# Reading a minibinder's interface with an extracellular globin

The target is an extracellular globin from Siboglinidae worms, possibly just one domain of it: MRRLAPLLLVLCGAATALGRMWCSRTDANDVIFAWSQAFGAGSNQDTGSVIRGGTGFFIRLMQEAPATRALFSRVNVDDVHSPEFGAHVLRVITGLDLCVNALQDYPVLKEITSHLAEQHARIPGVKAEYFEMLLNGMGRAFPMVVDKFNIDAWTDCMTPVVRAITARLP

The starting binder has 74 residues: SDEKELKQMSEFFMDNKEEVEKDMVENLKEFVKKYNEKNGDPYTEEEVEELLEMVKEVMKIMEPFAEEVLKILN

The site runs from the target's N-terminal loop, along a largely hydrophobic helical stretch, to Met21, Trp22 and Arg25. It also includes the target's residues 104–107, Lys110, Pro160 and Arg163.

All structures here are computed, so every effect on binding is a prediction, not a measurement. Each design makes substitutions in the baseline, the best binder so far.

## Design 1: Glu19→Ala

Glu19 lies in the binder's first helix, with unknown contacts because the starting design cannot be placed reliably. Which way does Glu19→Ala shift affinity?

Result: Upward; predicted affinity rises greatly, and this becomes the baseline. The binder now docks, with Ala19 against the target's Arg163. Charge does not explain this, since glutamate should suit arginine. Alanine's small size and preference for helices may be what helps.

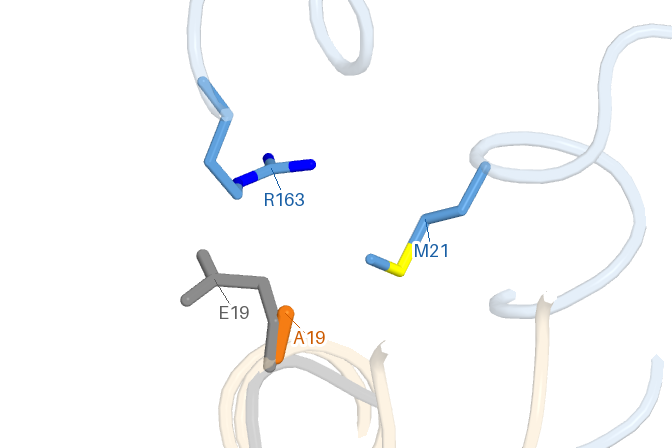
Glu19→Ala near target Met21 and Arg163, with the old binder overlaid on the new pose (old side chain gray, new orange, target blue). The close-ups each come from a single predicted structure, whose polar contacts are dashed; some don't hold up in repeat predictions, and the text doesn't count them.

## Design 2: Glu5→Arg, Phe12→Tyr, Leu28→Tyr

In the first helix, Glu5 hydrogen-bonds to the target's Trp22 and salt-bridges to its Arg25. Phe12 nestles among target Met21, Trp22, Tyr106 and Pro160, while Leu28 touches target Leu9. What do these substitutions do to affinity?

Result: They lower predicted affinity sharply. No reliable pose remains. Arg5 plausibly repels Arg25, and both tyrosines bring hydroxyls to greasy surfaces, but these effects cannot be separated.

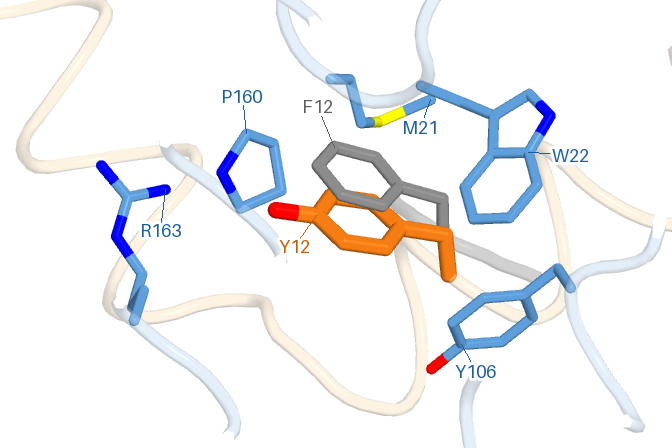
Phe12→Tyr with target Met21, Trp22, Tyr106 and Pro160.

## Design 3: Met24→Trp, Asp41→Val

Met24, in the first helix, rests on the target's Ala14. The binder's loop residue Asp41 salt-bridges to target Arg2 and Arg3. Can we order this variant without worrying about losing binding?

Result: No, binding likely drops, so the baseline stays. Trp24 spreads over target Val10, Gly13, Ala14 and Ala17, but Val41 merely touches Arg2, and the binder's Met62 leaves target Leu18. Lost charge pairing or crowding by tryptophan could be responsible.

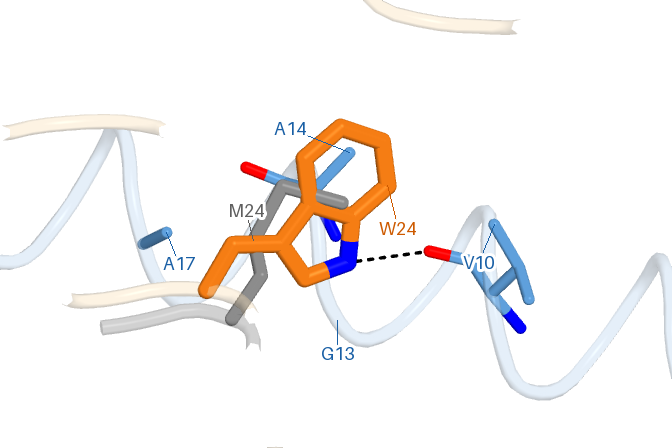
Met24→Trp with target Val10, Gly13, Ala14 and Ala17.

## Design 4: Asn39→Gly, Leu51→Met

The binder's loop residue Asn39 makes no lasting contact. Leu51, in the second helix, lies against the target's Pro6 and Leu9. Is the interaction likely to be reinforced?

Result: Yes, it is predicted to strengthen, and both substitutions carry forward. Met51 additionally reaches target Val10. Gly39 touches nothing, but nearby Tyr43 gains a hydrogen bond to the backbone of target Leu4, while some other loop bonds disappear. Flexible methionine may fit better, or glycine may ease the turn.

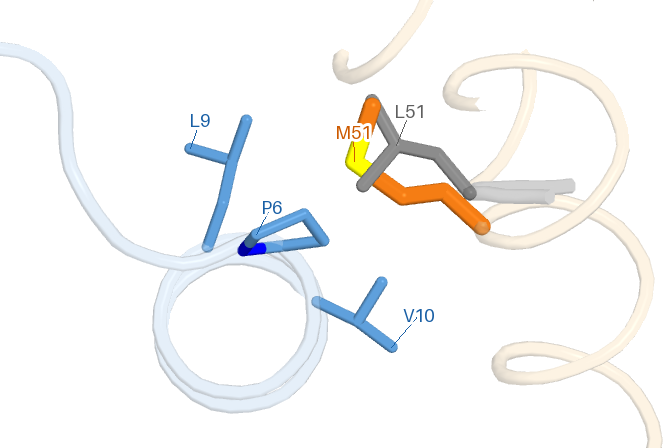
Leu51→Met with target Pro6, Leu9 and Val10.

## Design 5: Glu5→Asp, Asp15→Ser

Glu5 hydrogen-bonds to the target's Trp22 and Arg25 backbone. Further along the first helix, Asp15 hydrogen-bonds to target Tyr106 and salt-bridges to Lys110. How would you summarise the consequence for binding?

Result: Greatly reduced binding is predicted, and the model finds no convincing placement. Aspartate keeps the charge at position 5 but may fall short of its partners, while serine cannot form a salt bridge. Either could undermine the pose.

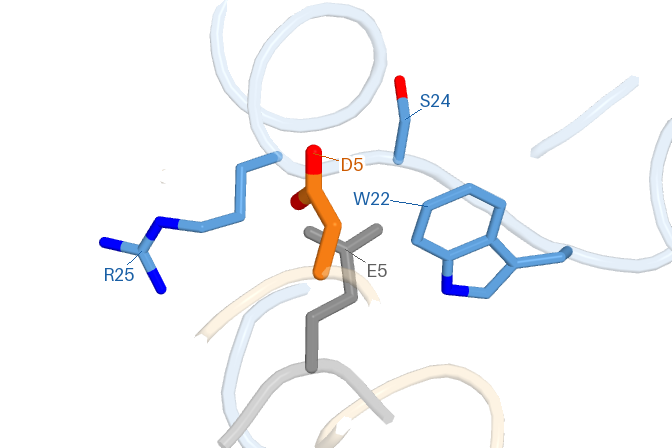
Glu5→Asp with target Trp22, Ser24 and Arg25.

## Design 6: Asp23→Glu, Asn27→Ile

Asp23 touches the target's Ala17 and Met21. Asn27, a turn further along the first helix, has no consistent partner. Would this variant outcompete the baseline?

Result: Yes, it is predicted to, and it becomes the baseline. Glu23 keeps the old contacts and adds a salt bridge to target Arg20, while Ile27 settles onto Thr16, Ala17 and Arg20. The longer acid and the added hydrophobic surface may both contribute.

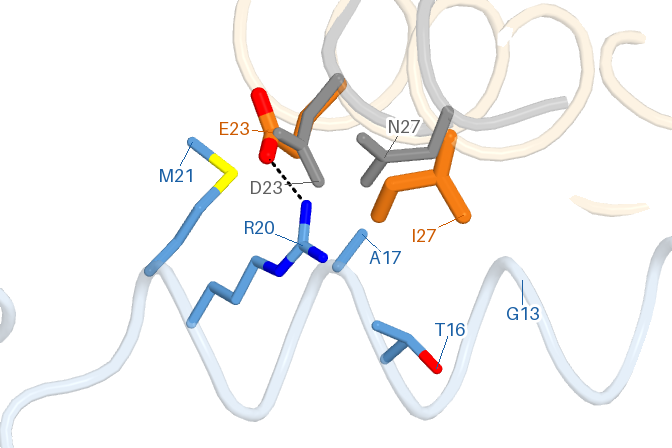
Asp23→Glu and Asn27→Ile with target Thr16, Ala17, Arg20 and Met21.

## Design 7: Tyr35→His, Val48→Ile, Lys60→Pro

Tyr35, late in the first helix, leans on the target's Arg3. Val48 and Lys60, in the second helix, stay clear of the target. In which direction does affinity move?

Result: Downward; predicted affinity falls steeply. His35 only grazes Arg3, Ile48 and Pro60 make no contact, and the binder's Met62 shifts from target Leu18 to Ala14. Proline is the leading suspect, because it lacks the backbone hydrogen that a helix uses for bonding.

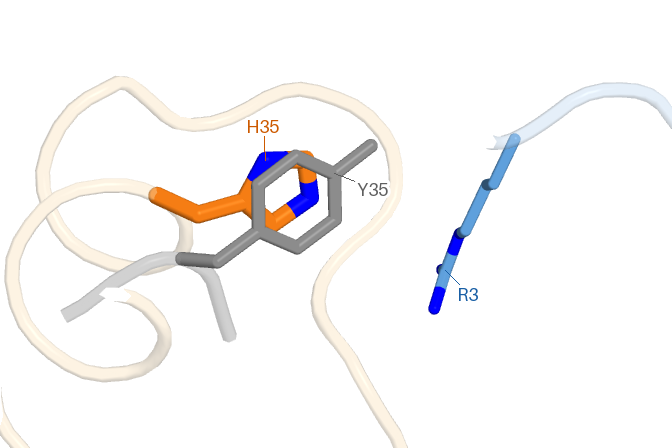
Tyr35→His with target Arg3.

## Design 8: Gln8→Arg, Phe12→Asn, Leu28→Val

In the first helix, Gln8 fits against the target's Trp22 and residues 105–107, hydrogen-bonding to the Tyr106 backbone. Phe12 fills the neighbouring hydrophobic patch, and Leu28 covers target Leu9 and Val10. What happens to affinity?

Result: It is predicted to drop a long way. The pose shifts, taking Arg8 to target Asp156. Asn12 hydrogen-bonds to the target's backbone but leaves Tyr106 and Pro160, and Val28 keeps only Val10. The new polar contacts apparently cannot replace the original fit.

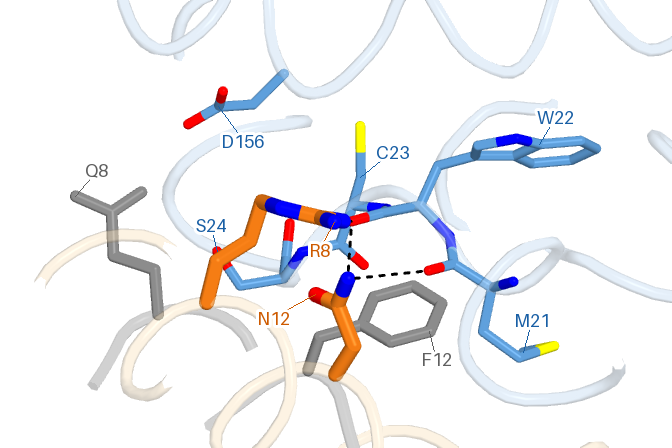
Gln8→Arg and Phe12→Asn near target Met21, Trp22 and Asp156, with the old binder overlaid on the new pose.

## Design 9: Gln8→Phe, Asp15→Asn, Ala19→Gly

Gln8 and Asp15 both hydrogen-bond to the target's Tyr106, and Asp15 pairs with its Lys110. Ala19 brushes target Met21 and Arg163. Could we order this variant and expect to keep binding?

Result: No, a large loss is predicted, with no dependable pose. Phenylalanine cannot make glutamine's hydrogen bond, asparagine lacks aspartate's charge, and glycine loosens helices. Any of these might matter.

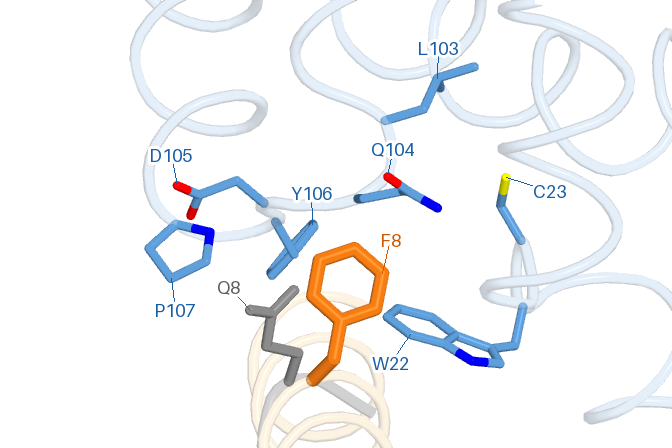
Gln8→Phe near target Trp22, Asp105, Tyr106 and Pro107, with the variant overlaid on the earlier pose.

## Design 10: Val48→Ile, Ile61→Leu

Val48 and Ile61 sit in the binder's second helix, neither in regular contact with the target. Are these substitutions likely to reinforce the interaction?

Result: No, predicted binding is about the same, and the baseline stays. Neither new side chain reaches the target, and conservative changes away from the interface seem tolerated. This also makes Ile48 an unlikely culprit in design 7.

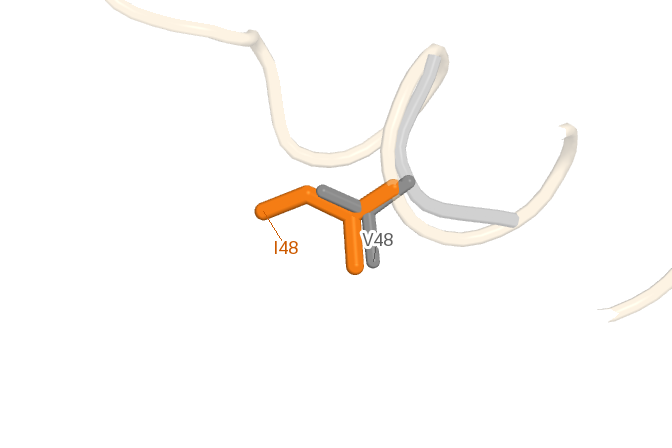
Val48→Ile, with no target residue close enough to draw.

## Design 11: Phe12→Ile, Ala19→Trp, Tyr43→Phe

Phe12 occupies its hydrophobic patch, and Ala19 lightly touches the target's Met21 and Arg163. The binder's loop residue Tyr43 contacts target Arg3 and Leu9 and hydrogen-bonds to the Leu4 backbone. What is the overall consequence for binding?

Result: Much weaker predicted binding. Ile12 loses target Trp22 and Pro160, Trp19 presses on Met21 and Arg163, and Phe43 adds packing but loses the hydrogen bond. The binder's Ser1 and Asp2 also release target Arg25, suggesting that the first helix sits less well.

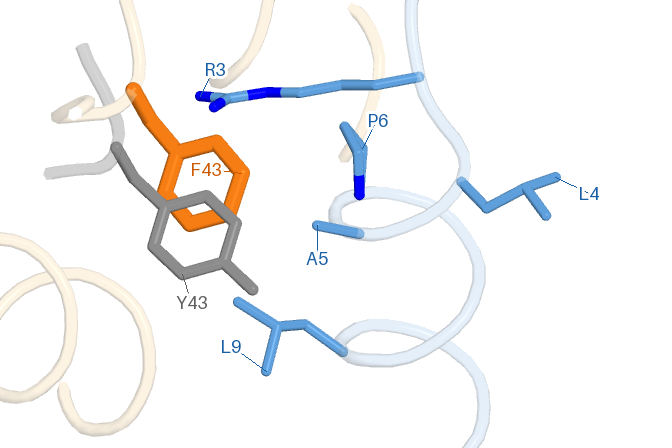
Tyr43→Phe with target Arg3, Leu4, Ala5, Pro6 and Leu9.

## Design 12: Phe12→Trp, Asp15→Gln

Phe12 and Asp15 both contact the target's Tyr106, with Phe12 also reaching Pro160 and Asp15 pairing with Lys110. Would this variant beat the baseline?

Result: No, it is predicted to lose. Trp12 keeps target Met21, Trp22 and Tyr106 but trades Pro160 for Leu18. Gln15 retains the hydrogen bond to Tyr106, yet both it and the binder's Glu11 now lack a salt bridge to Lys110. The larger ring, the missing charge or both may be responsible.

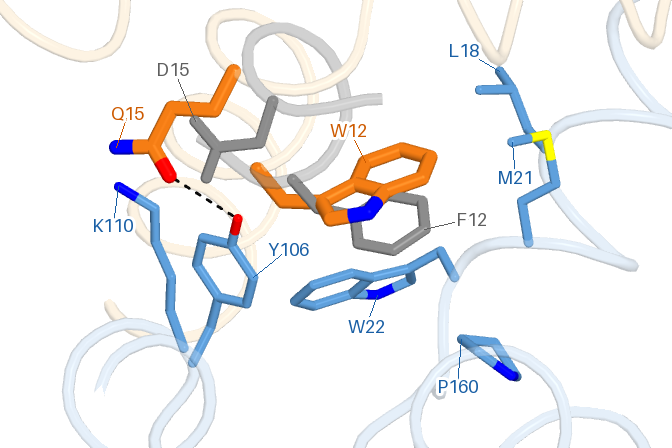
Phe12→Trp and Asp15→Gln with target Leu18, Met21, Trp22, Tyr106 and Lys110.

## Design 13: Met9→Trp, Phe12→Leu, Asp41→Tyr

Met9 and Phe12, in the first helix, both lie against the target's Trp22. The loop's Asp41 salt-bridges to target Arg3. Which way does affinity go?

Result: Downward, by a wide predicted margin. Trp9 meets target Leu18 and Leu12 meets Met21 and Cys23, so both abandon Trp22. Tyr41 still touches Arg3, without the salt bridge. Reshaping the surface facing Trp22 plausibly unseats this end of the helix.

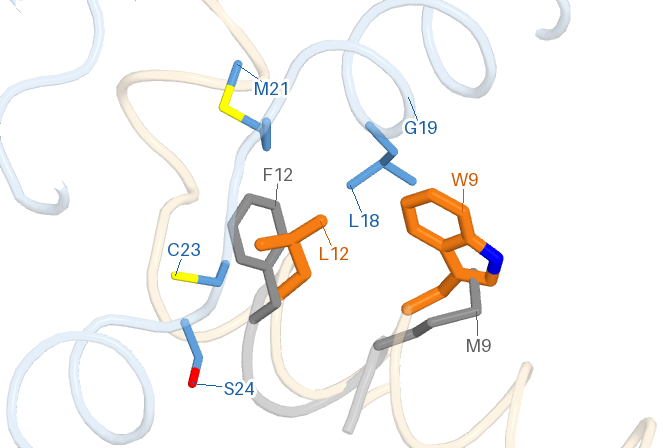
Phe12→Leu and Met9→Trp near target Leu18, Met21 and Cys23, with the old binder overlaid on the new pose.

## Design 14: Glu26→Lys, Tyr35→His, Pro64→Ala

Tyr35 rests on the target's Arg3. Glu26, in the first helix, and Pro64, in the second, have no persistent contacts. What do these substitutions do to affinity?

Result: They raise predicted affinity, and all three carry forward. His35 stays on Arg3, while Lys26 and Ala64 touch nothing. The binder's Val55 gains contact with target Val10, and its Val58 with Val10 and Leu11. Removing proline may regularise the second helix, mirroring design 7, although no variant isolates this effect.

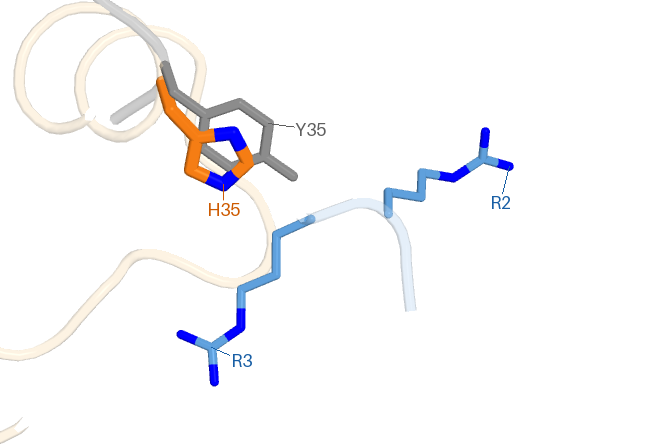
Tyr35→His with target Arg2 and Arg3.

## Design 15: Asp15→Gln

Asp15 hydrogen-bonds to the target's Tyr106 and salt-bridges to its Lys110. Is this single substitution safe to order?

Result: No, binding likely drops. Gln15 touches Lys110 but forms neither bond, and a new hydrogen bond from the binder's Asn16 to Tyr106 apparently does not compensate. With the change isolated, we have good reason to infer that this position favors a short, charged side chain.

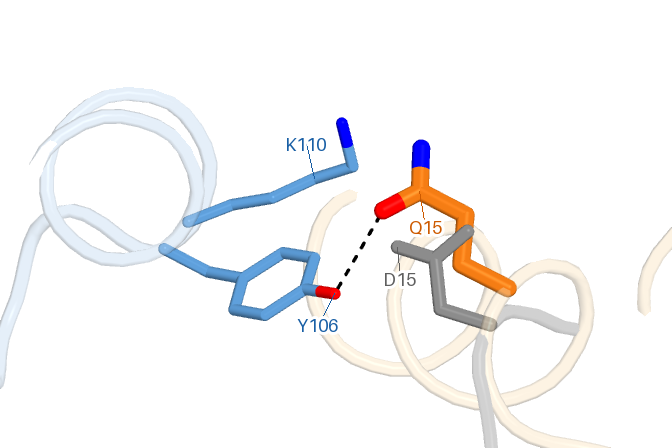
Asp15→Gln with target Tyr106 and Lys110.

## Design 16: Ala19→Phe, Glu23→Ile, Ile27→Gln

On successive turns of the first helix, Ala19 touches the target's Arg163, Glu23 salt-bridges to its Arg20, and Ile27 covers its Thr16, Ala17 and Arg20. Is the interaction likely to be reinforced?

Result: No, it is predicted to weaken severely. Phe19 contacts target Met21 and Arg163, Ile23 loses the salt bridge, and Gln27 only skims the target's helix. Undoing the contacts gained in design 6 probably hurts, and bulk at position 19 may add to the cost.

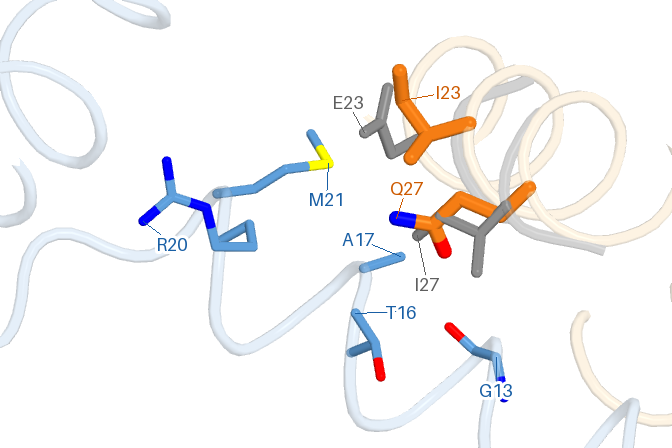
Ile27→Gln and Glu23→Ile with target Thr16, Ala17, Arg20 and Met21.

## What this target wants from a binder

Design 14 is the best overall, with a confidently modelled interface and far stronger predicted binding than the start. It carries Glu19→Ala, Asp23→Glu, Glu26→Lys, Asn27→Ile, Tyr35→His, Asn39→Gly, Leu51→Met and Pro64→Ala.

Final sequence: SDEKELKQMSEFFMDNKEAVEKEMVKILKEFVKKHNEKGGDPYTEEEVEEMLEMVKEVMKIMEAFAEEVLKILN

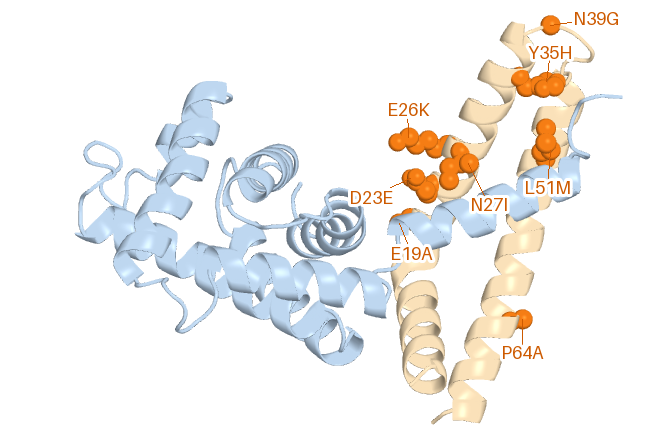
The final complex, with the target pale blue, the binder pale orange and side chains differing from the start as orange spheres.

The predictions favor acids facing the target's basic residues: binder Asp2 and Glu5 for Arg25, Glu11 and Asp15 for Lys110, Glu23 for Arg20, and Asp41 and Glu47 for Arg3.

They also favor binder Gln8, Met9 and Phe12 around the target's Trp22, with Gln8 and Phe12 reaching its Tyr106. Every variant replacing Phe12 fares worse, though each carries other substitutions. Along the target's hydrophobic helix, the favored binder residues are nonpolar, including Met24, Ile27, Leu28, Met51, Val55 and Val58, with Tyr43 hydrogen-bonding to the adjoining loop.

The models prefer alanine at binder position 19. They argue against removing the interfacial acids, placing proline in the second helix, or adding bulky rings simply to gain contact. Only Glu19→Ala and Asp15→Gln are tested alone, so the other preferences are less certain.